# Minibinder variants against cell division protein ZapA

The target is cell division protein ZapA from Neorickettsia.

Target sequence: MNTLITKNITINGTEYKVACPKEDENRIEYVSERLDRRVKGIAAASHSKLNDATLLLFAALELENLLLDTTTEDIACTRSTKYQQEKVIEYATATIENFIKHVENMG

Starting binder: NSARERRQIKLDALQEEARGIEELLVAAEQFMKSNHKSLVDRVKAKGTEQAKRSIKEAKAQSKEFARKLKEAEDKFNAALAKLDQLVAEHN

Co-folded model of the target and the binder:
């Protein structure tokens, strides 16, 4: 069941069509948003207006360097993932606790 | 009637807050699934004894994250049911 769909993603204002399995649609949306932020950061740090191909090349080189660094640090990756998960839970819990208080104040 | 209008505005704001939390819970679950899979797949590719211990830890982390997210979701759903009651009583 390898149904492919076409997903439109936007990177630094330019649309791209990406074929992906339907079950990967949310994952593709998530990673495209992260790539968009990375590319926009590179563009903002440059005094020259870089074309899209150059911006994507720099983003890819940054990602390849990060991959080289992280492939030798299994324990560091595990600790970083745990820290990020803890921060997400802390934020969600605090947000929900505020909502609970707001509802109680109505009642 | 002015008091009723002020209450309606507050209830509308709470319903919007609830929709934001629903989006947050979806994002948190997607984050967990993506990060867990990426970490386990990368570590498995190495095949070392250290990698095996890291995979065991990653599985424990995923289980604890899911438990805590479920706790938060249950608290949210209880409060959402109370909000739905308040909205129904207002209407």

All structures and binding outcomes here are computed predictions, and none comes from an experiment.

## Binder helix 1 along the target helix

Step 1 applies Gln30Met/Phe31Ile to the starting binder, and predicted affinity is lower. Before the edits, binder Phe31 rests against target Gln84 and Val88, while binder Gln30 has no lasting partner. The variant cannot be placed reliably on the target, so its contacts are unknown. Loss of the aromatic ring is a plausible cause, but the edits are not tested separately. The start remains the running best.

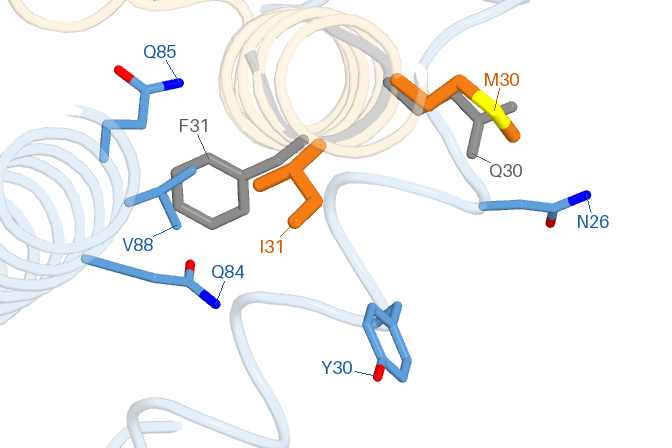
Gln30Met/Phe31Ile is shown with target Asn26, Tyr30, Gln84, Gln85 and Val88, with old side chains gray, new ones orange and target residues blue. These views use one predicted model apiece and draw its polar contacts as dashes; the text goes by what most predictions agree on, which may be fewer bonds.

Step 2, Arg7Leu, is predicted to weaken binding and is dropped. Binder Arg7, near the beginning of helix 1, lies against target Met106. Leucine might seem a natural partner for methionine, yet the variant has no dependable bound arrangement. The reach or polar tip of arginine may matter here, though there are no new contacts to confirm this.

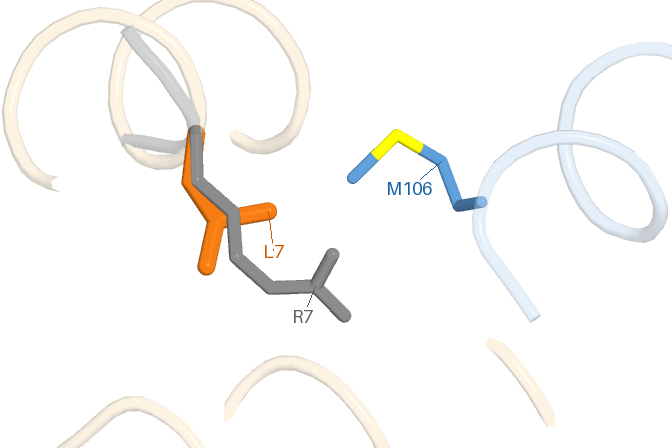
Arg7Leu is shown beside target Met106, with the variant laid onto the earlier design's pose.

Step 3 makes Met32Leu, and predicted affinity is higher. Binder Met32 has no persistent contact with the target, whereas leucine settles against target Gln85. On helix 2, binder Phe65 leaves target Val88 and picks up target Lys82 and Glu86. The branched, less flexible leucine may offer a better-defined surface to the target helix. Met32Leu enters the running best.

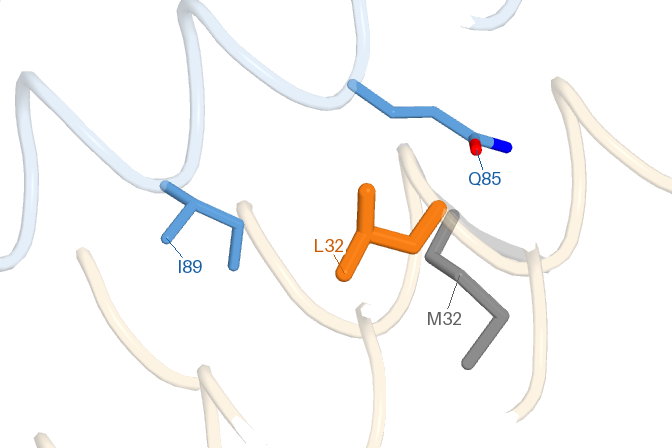
Met32Leu is shown with target Gln85 and Ile89, with the old binder laid onto the new pose.

In step 4, Ala18Met is computed to be unfavorable. Both side chains meet target Phe99, so the larger one finds no new partner. Binder Leu14 and Leu80 also come against that ring, while binder Ala79 loses target Ile100. A likely reading is that methionine crowds an already enclosed site and disturbs the packing around it. The binder keeps Ala18.

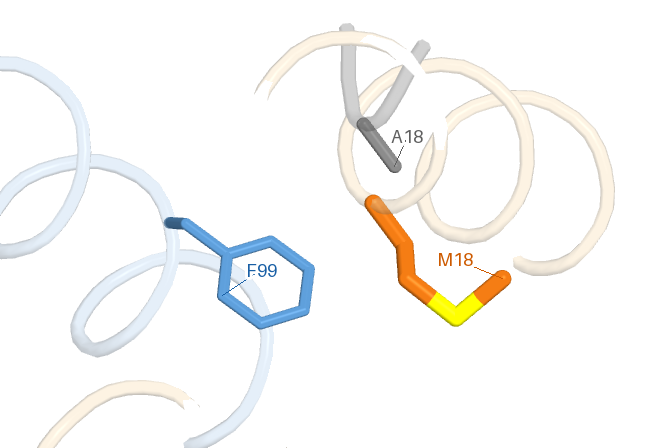
Ala18Met is shown next to target Phe99.

## Around target Asp74

Step 5 introduces Val43Leu, which is predicted to strengthen binding. Binder Val43, late in helix 1, only grazes target Asp74, and leucine makes fuller contact with it. Binder Leu32 also gains target Ile89, while binder Phe65 loses target Lys82. Leucine cannot pair with aspartate's charge, so the benefit probably comes from longer reach and a closer fit. Val43Leu is carried forward with Met32Leu.

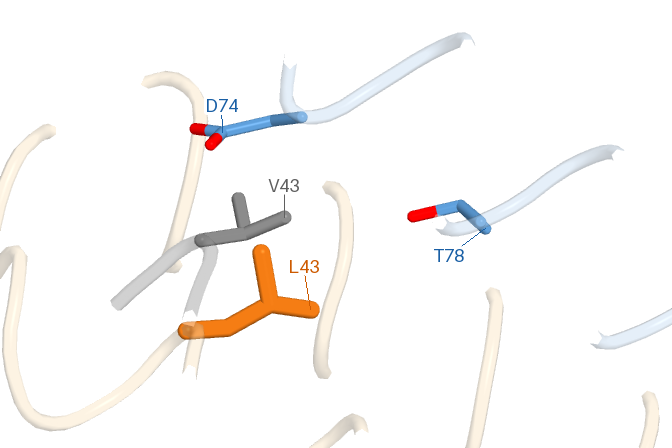
Val43Leu is shown with target Asp74 and Thr78.

Step 6, Gln50Phe, leaves predicted affinity about the same. Binder Gln50 on helix 2 just brushes target Ile75, whereas the phenyl ring spreads over target Thr71, Asp74 and Ile75. Binder Arg42 also forms a salt bridge with target Asp74. The added contacts bring no clear benefit, perhaps because covering polar groups with a ring costs as much as the packing returns. The edit is not kept.

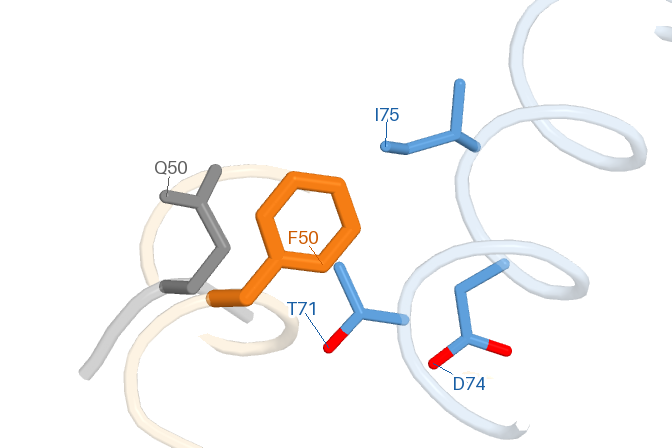
Gln50Phe is shown with target Thr71, Asp74 and Ile75.

## The middle of the interface and target Phe99

Step 7 combines Leu25Arg/Leu32Phe, and the pair is predicted to weaken binding. In the running best, binder Leu25 lies against target Ile96, but arginine there holds no regular contact. At binder position 32, phenylalanine keeps target Gln85 and trades Ile89 for Val88. Binder Glu57 gains target Thr78. Replacing a nonpolar contact with a charged side chain could explain the decline, as could a poorer fit of the ring, and the two cannot be separated. Both leucines stay.

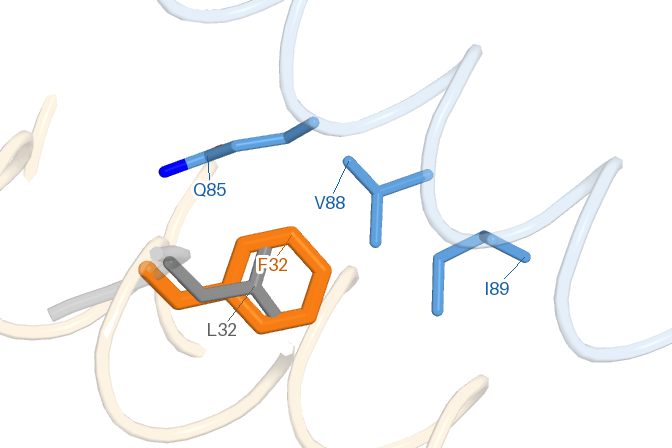
Leu32Phe is shown with target Gln85, Val88 and Ile89.

With Glu23Ala in step 8, predicted binding is essentially unchanged. Binder Glu23 skims a different stretch of the target, Ser48, Lys49 and Leu50, and alanine sits against Ser48 alone. Elsewhere, binder Phe65 regains target Lys82, the binder's own Lys82 meets target Val103, and binder Leu32 loses target Ile89. The glutamate seems to contribute little at this edge. The running best stands.

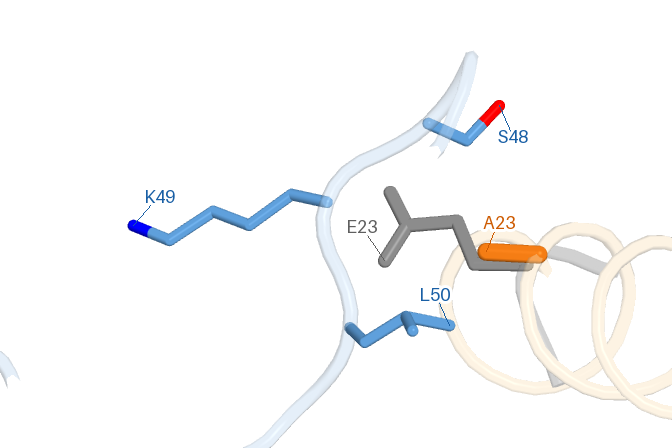
Glu23Ala is shown with target Ser48, Lys49 and Leu50.

Step 9 tests Leu80Met, which is computed to be neutral and is set aside. Binder Leu80 on helix 2 is at the fringe of target Phe99. Methionine reaches the ring more fully, while binder Leu32 loses target Ile89. These changes may offset each other, or a ring already surrounded by binder side chains may gain little from another.

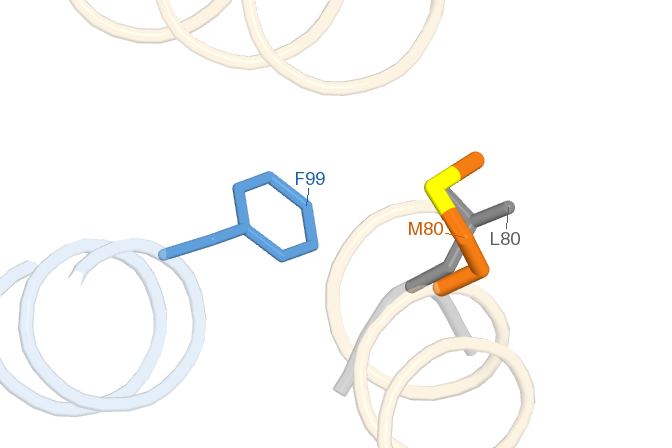
Leu80Met is shown next to target Phe99.

Step 10 makes Leu24Phe, with no clear change in predicted affinity. Binder Leu24 covers target Tyr91, Ala92 and Thr95. Phenylalanine retains Tyr91 and Ala92 but exchanges Thr95 for target Thr54. Binder Leu32 shifts from target Ile89 to Val88, and binder Phe65 adds target Lys82. The larger side chain appears to redistribute the packing without improving it, and Leu24 is retained.

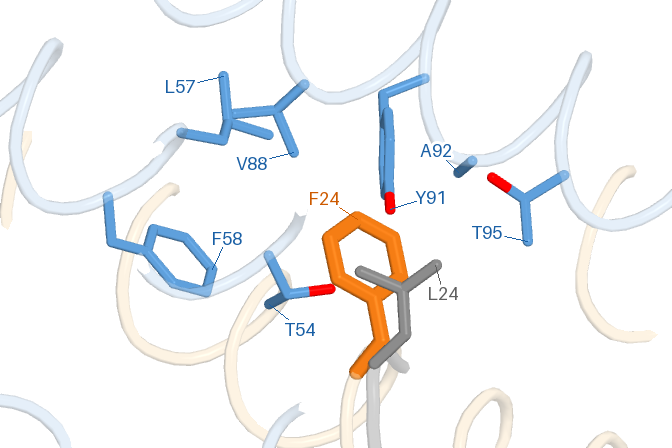
Leu24Phe is shown with target Thr54, Leu57, Phe58, Val88, Tyr91, Ala92 and Thr95.

In step 11, Glu17Ile is predicted neither to strengthen nor to weaken binding. Binder Glu17 leans on target Phe99 and hydrogen-bonds to target His102. Isoleucine preserves the ring contact but cannot make the bond. Meanwhile, binder Arg42 forms a salt bridge with target Glu73, and binder Phe65 touches target Lys82. The hydrogen bond seems either dispensable or compensated by these changes. The edit is not adopted.

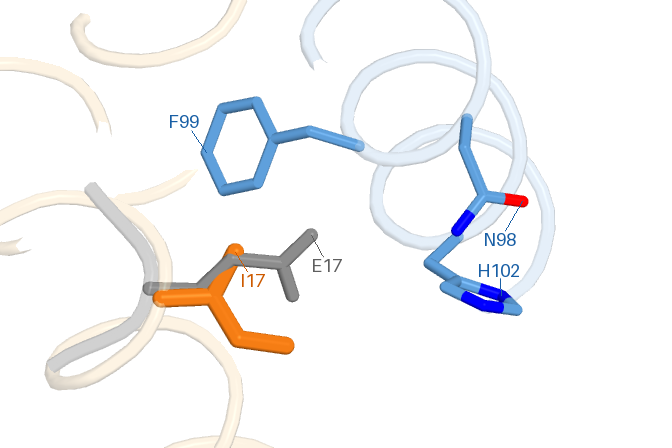
Glu17Ile is shown with target Asn98, Phe99 and His102.

## Along the target helix from Thr78 to Met106

Step 12 pairs Leu39Val/Ser54Leu, and predicted affinity stays level. Binder Leu39 spans target Thr78 and Thr81, while the shorter valine reaches only Thr81. On helix 2, binder Ser54 hardly meets target Thr78, but leucine covers target Asp74, Ile75 and Thr78. A loss on one helix may cancel a gain on the other, although neither edit is assessed alone. The running best is unchanged.

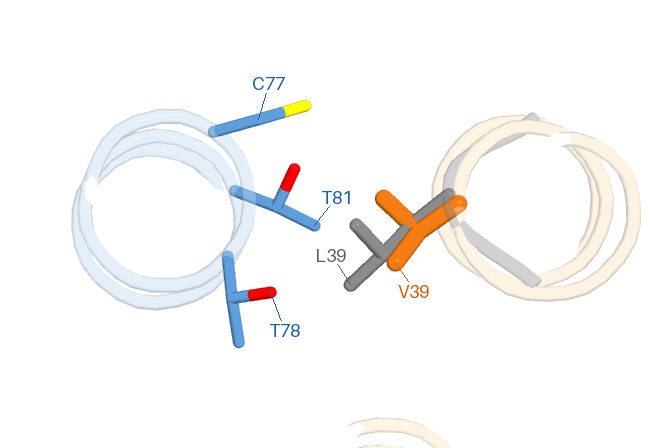
Leu39Val is shown with target Cys77, Thr78 and Thr81.

Step 13, Leu14Met, is computed to make little difference. Either side chain nestles among target His102, Val103 and Met106, and the only new contact is between binder Phe65 and target Lys82. The site appears to accept nonpolar residues of similar size, branched or not. The binder keeps Leu14.

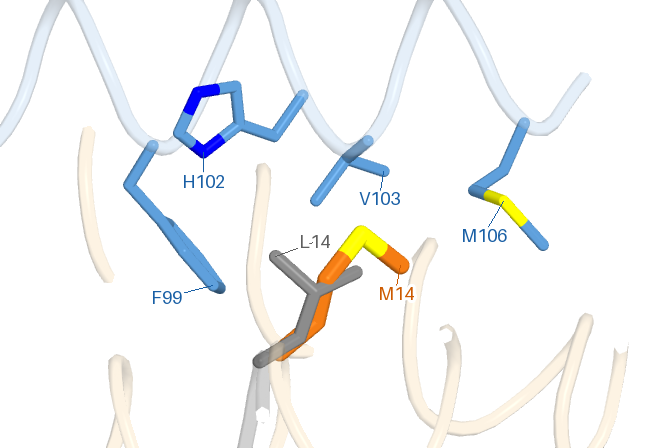
Leu14Met is shown with target Phe99, His102, Val103 and Met106.

Step 14 tries Leu39His, and predicted binding is comparable to that of the running best. Histidine keeps leucine's contacts with target Thr78 and Thr81, adds target Cys77 and hydrogen-bonds to Thr78. Binder Phe65 again picks up target Lys82. A polar ring is compatible with threonine hydroxyls, but the new bond may only repay the cost of shedding water. Leu39 remains.

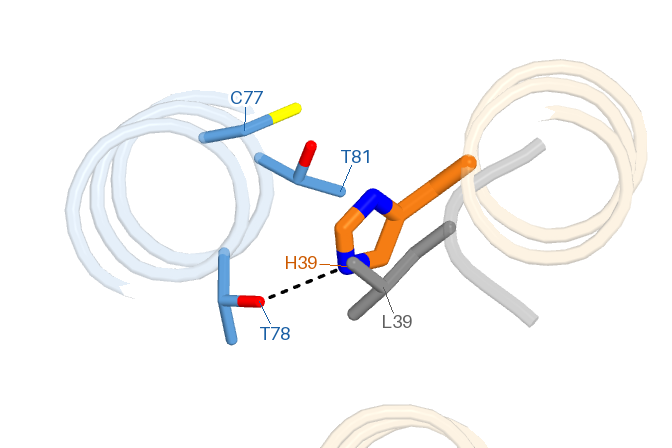
Leu39His is shown with target Cys77, Thr78 and Thr81.

Step 15 applies Ser54Leu/Phe65Asn, a combination computed to be favorable. Binder Leu54 rests on target Asp74 and Thr78, where serine makes only glancing contact with Thr78. Binder Phe65 lies across target Gln85, Glu86 and Ile89, a largely polar patch. Asparagine keeps Ile89 and hydrogen-bonds to Gln85. Binder Arg42 gains a salt bridge with target Asp74, and binder Leu69 loses target Ile89.

Fuller packing at position 54 and a better polar match at 65 may both help. Ser54Leu also appears in the neutral step 12, but with a different companion, so neither edit can take sole credit. Both join the running best.

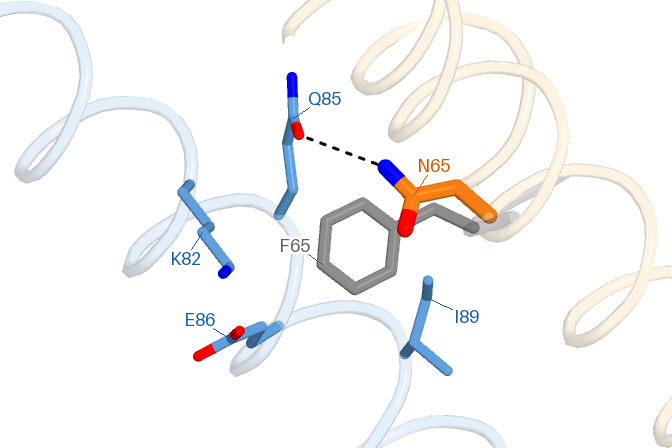
Phe65Asn is shown with target Lys82, Gln85, Glu86 and Ile89.

In step 16, Leu80Lys leaves predicted affinity roughly where it is and is not kept. Lysine, like leucine, makes only marginal contact with target Phe99. Since methionine is also neutral here, binder position 80 is probably peripheral, with room for a charge to face solvent.

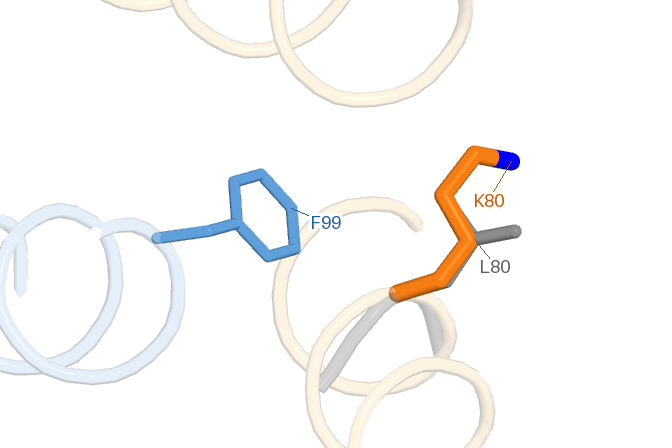
Leu80Lys is shown beside target Phe99, with the old binder laid onto the new pose.

## The whole interface

The best design overall comes from step 15 and carries Met32Leu/Val43Leu/Ser54Leu/Phe65Asn. Its predicted affinity is far higher than that of the start, and its interface is modelled with confidence.

Final binder: NSARERRQIKLDALQEEARGIEELLVAAEQFLKSNHKSLVDRLKAKGTEQAKRLIKEAKAQSKENARKLKEAEDKFNAALAKLDQLVAEHN

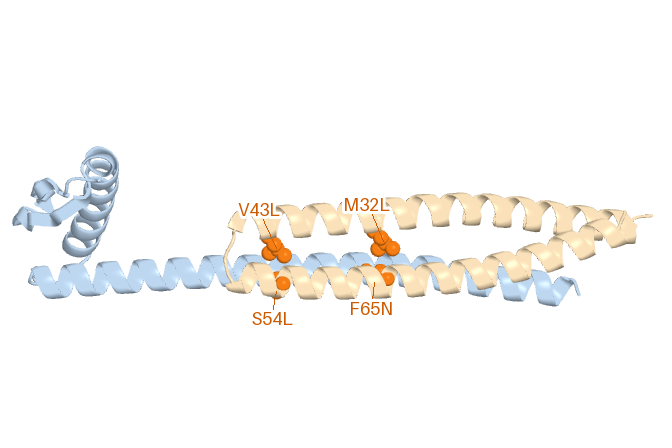
The whole final complex is shown with the target pale blue, the binder pale orange and the side chains that differ from the start as orange spheres.

The predictions favor a binder whose two helices follow the target helix from Thr71 to Met106 and match its changing chemistry. The largely nonpolar stretch from target Tyr91 to Met106 is covered by binder Leu11, Leu14, Ala18, Ile21 and Leu24 on helix 1 and Phe76, Ala79, Leu83 and Leu86 on helix 2. Target Phe99 is the focus of this packing, and beside it, small alanine is preferred to methionine at binder position 18. Arginine is preferred to leucine at binder position 7, where the final model shows a hydrogen bond to the backbone of target Met106.

In the middle, the predictions favor mixed chemistry. Binder Phe31 and Leu32 supply nonpolar surface for target Val88 and Ile89, while binder Asn35 and Asn65 offer hydrogen bonds to the neighboring target glutamines. Around target Asp74 and Thr78, the favored design has leucines at binder positions 39, 43 and 54, apparently long enough to close the gap, with binder Arg42 and Lys46 pairing with the aspartate's charge.

The changes to avoid, by these predictions, are Arg7Leu, Ala18Met and the pairs Gln30Met/Phe31Ile and Leu25Arg/Leu32Phe, each of which replaces a side chain already packed against the target. The edits tried at binder positions 14, 17, 23, 24, 39, 50 and 80 bring no clear computed gain, even where they add contacts. The predictions favor side chains whose reach and polarity fit the local surface over those that simply touch more of it.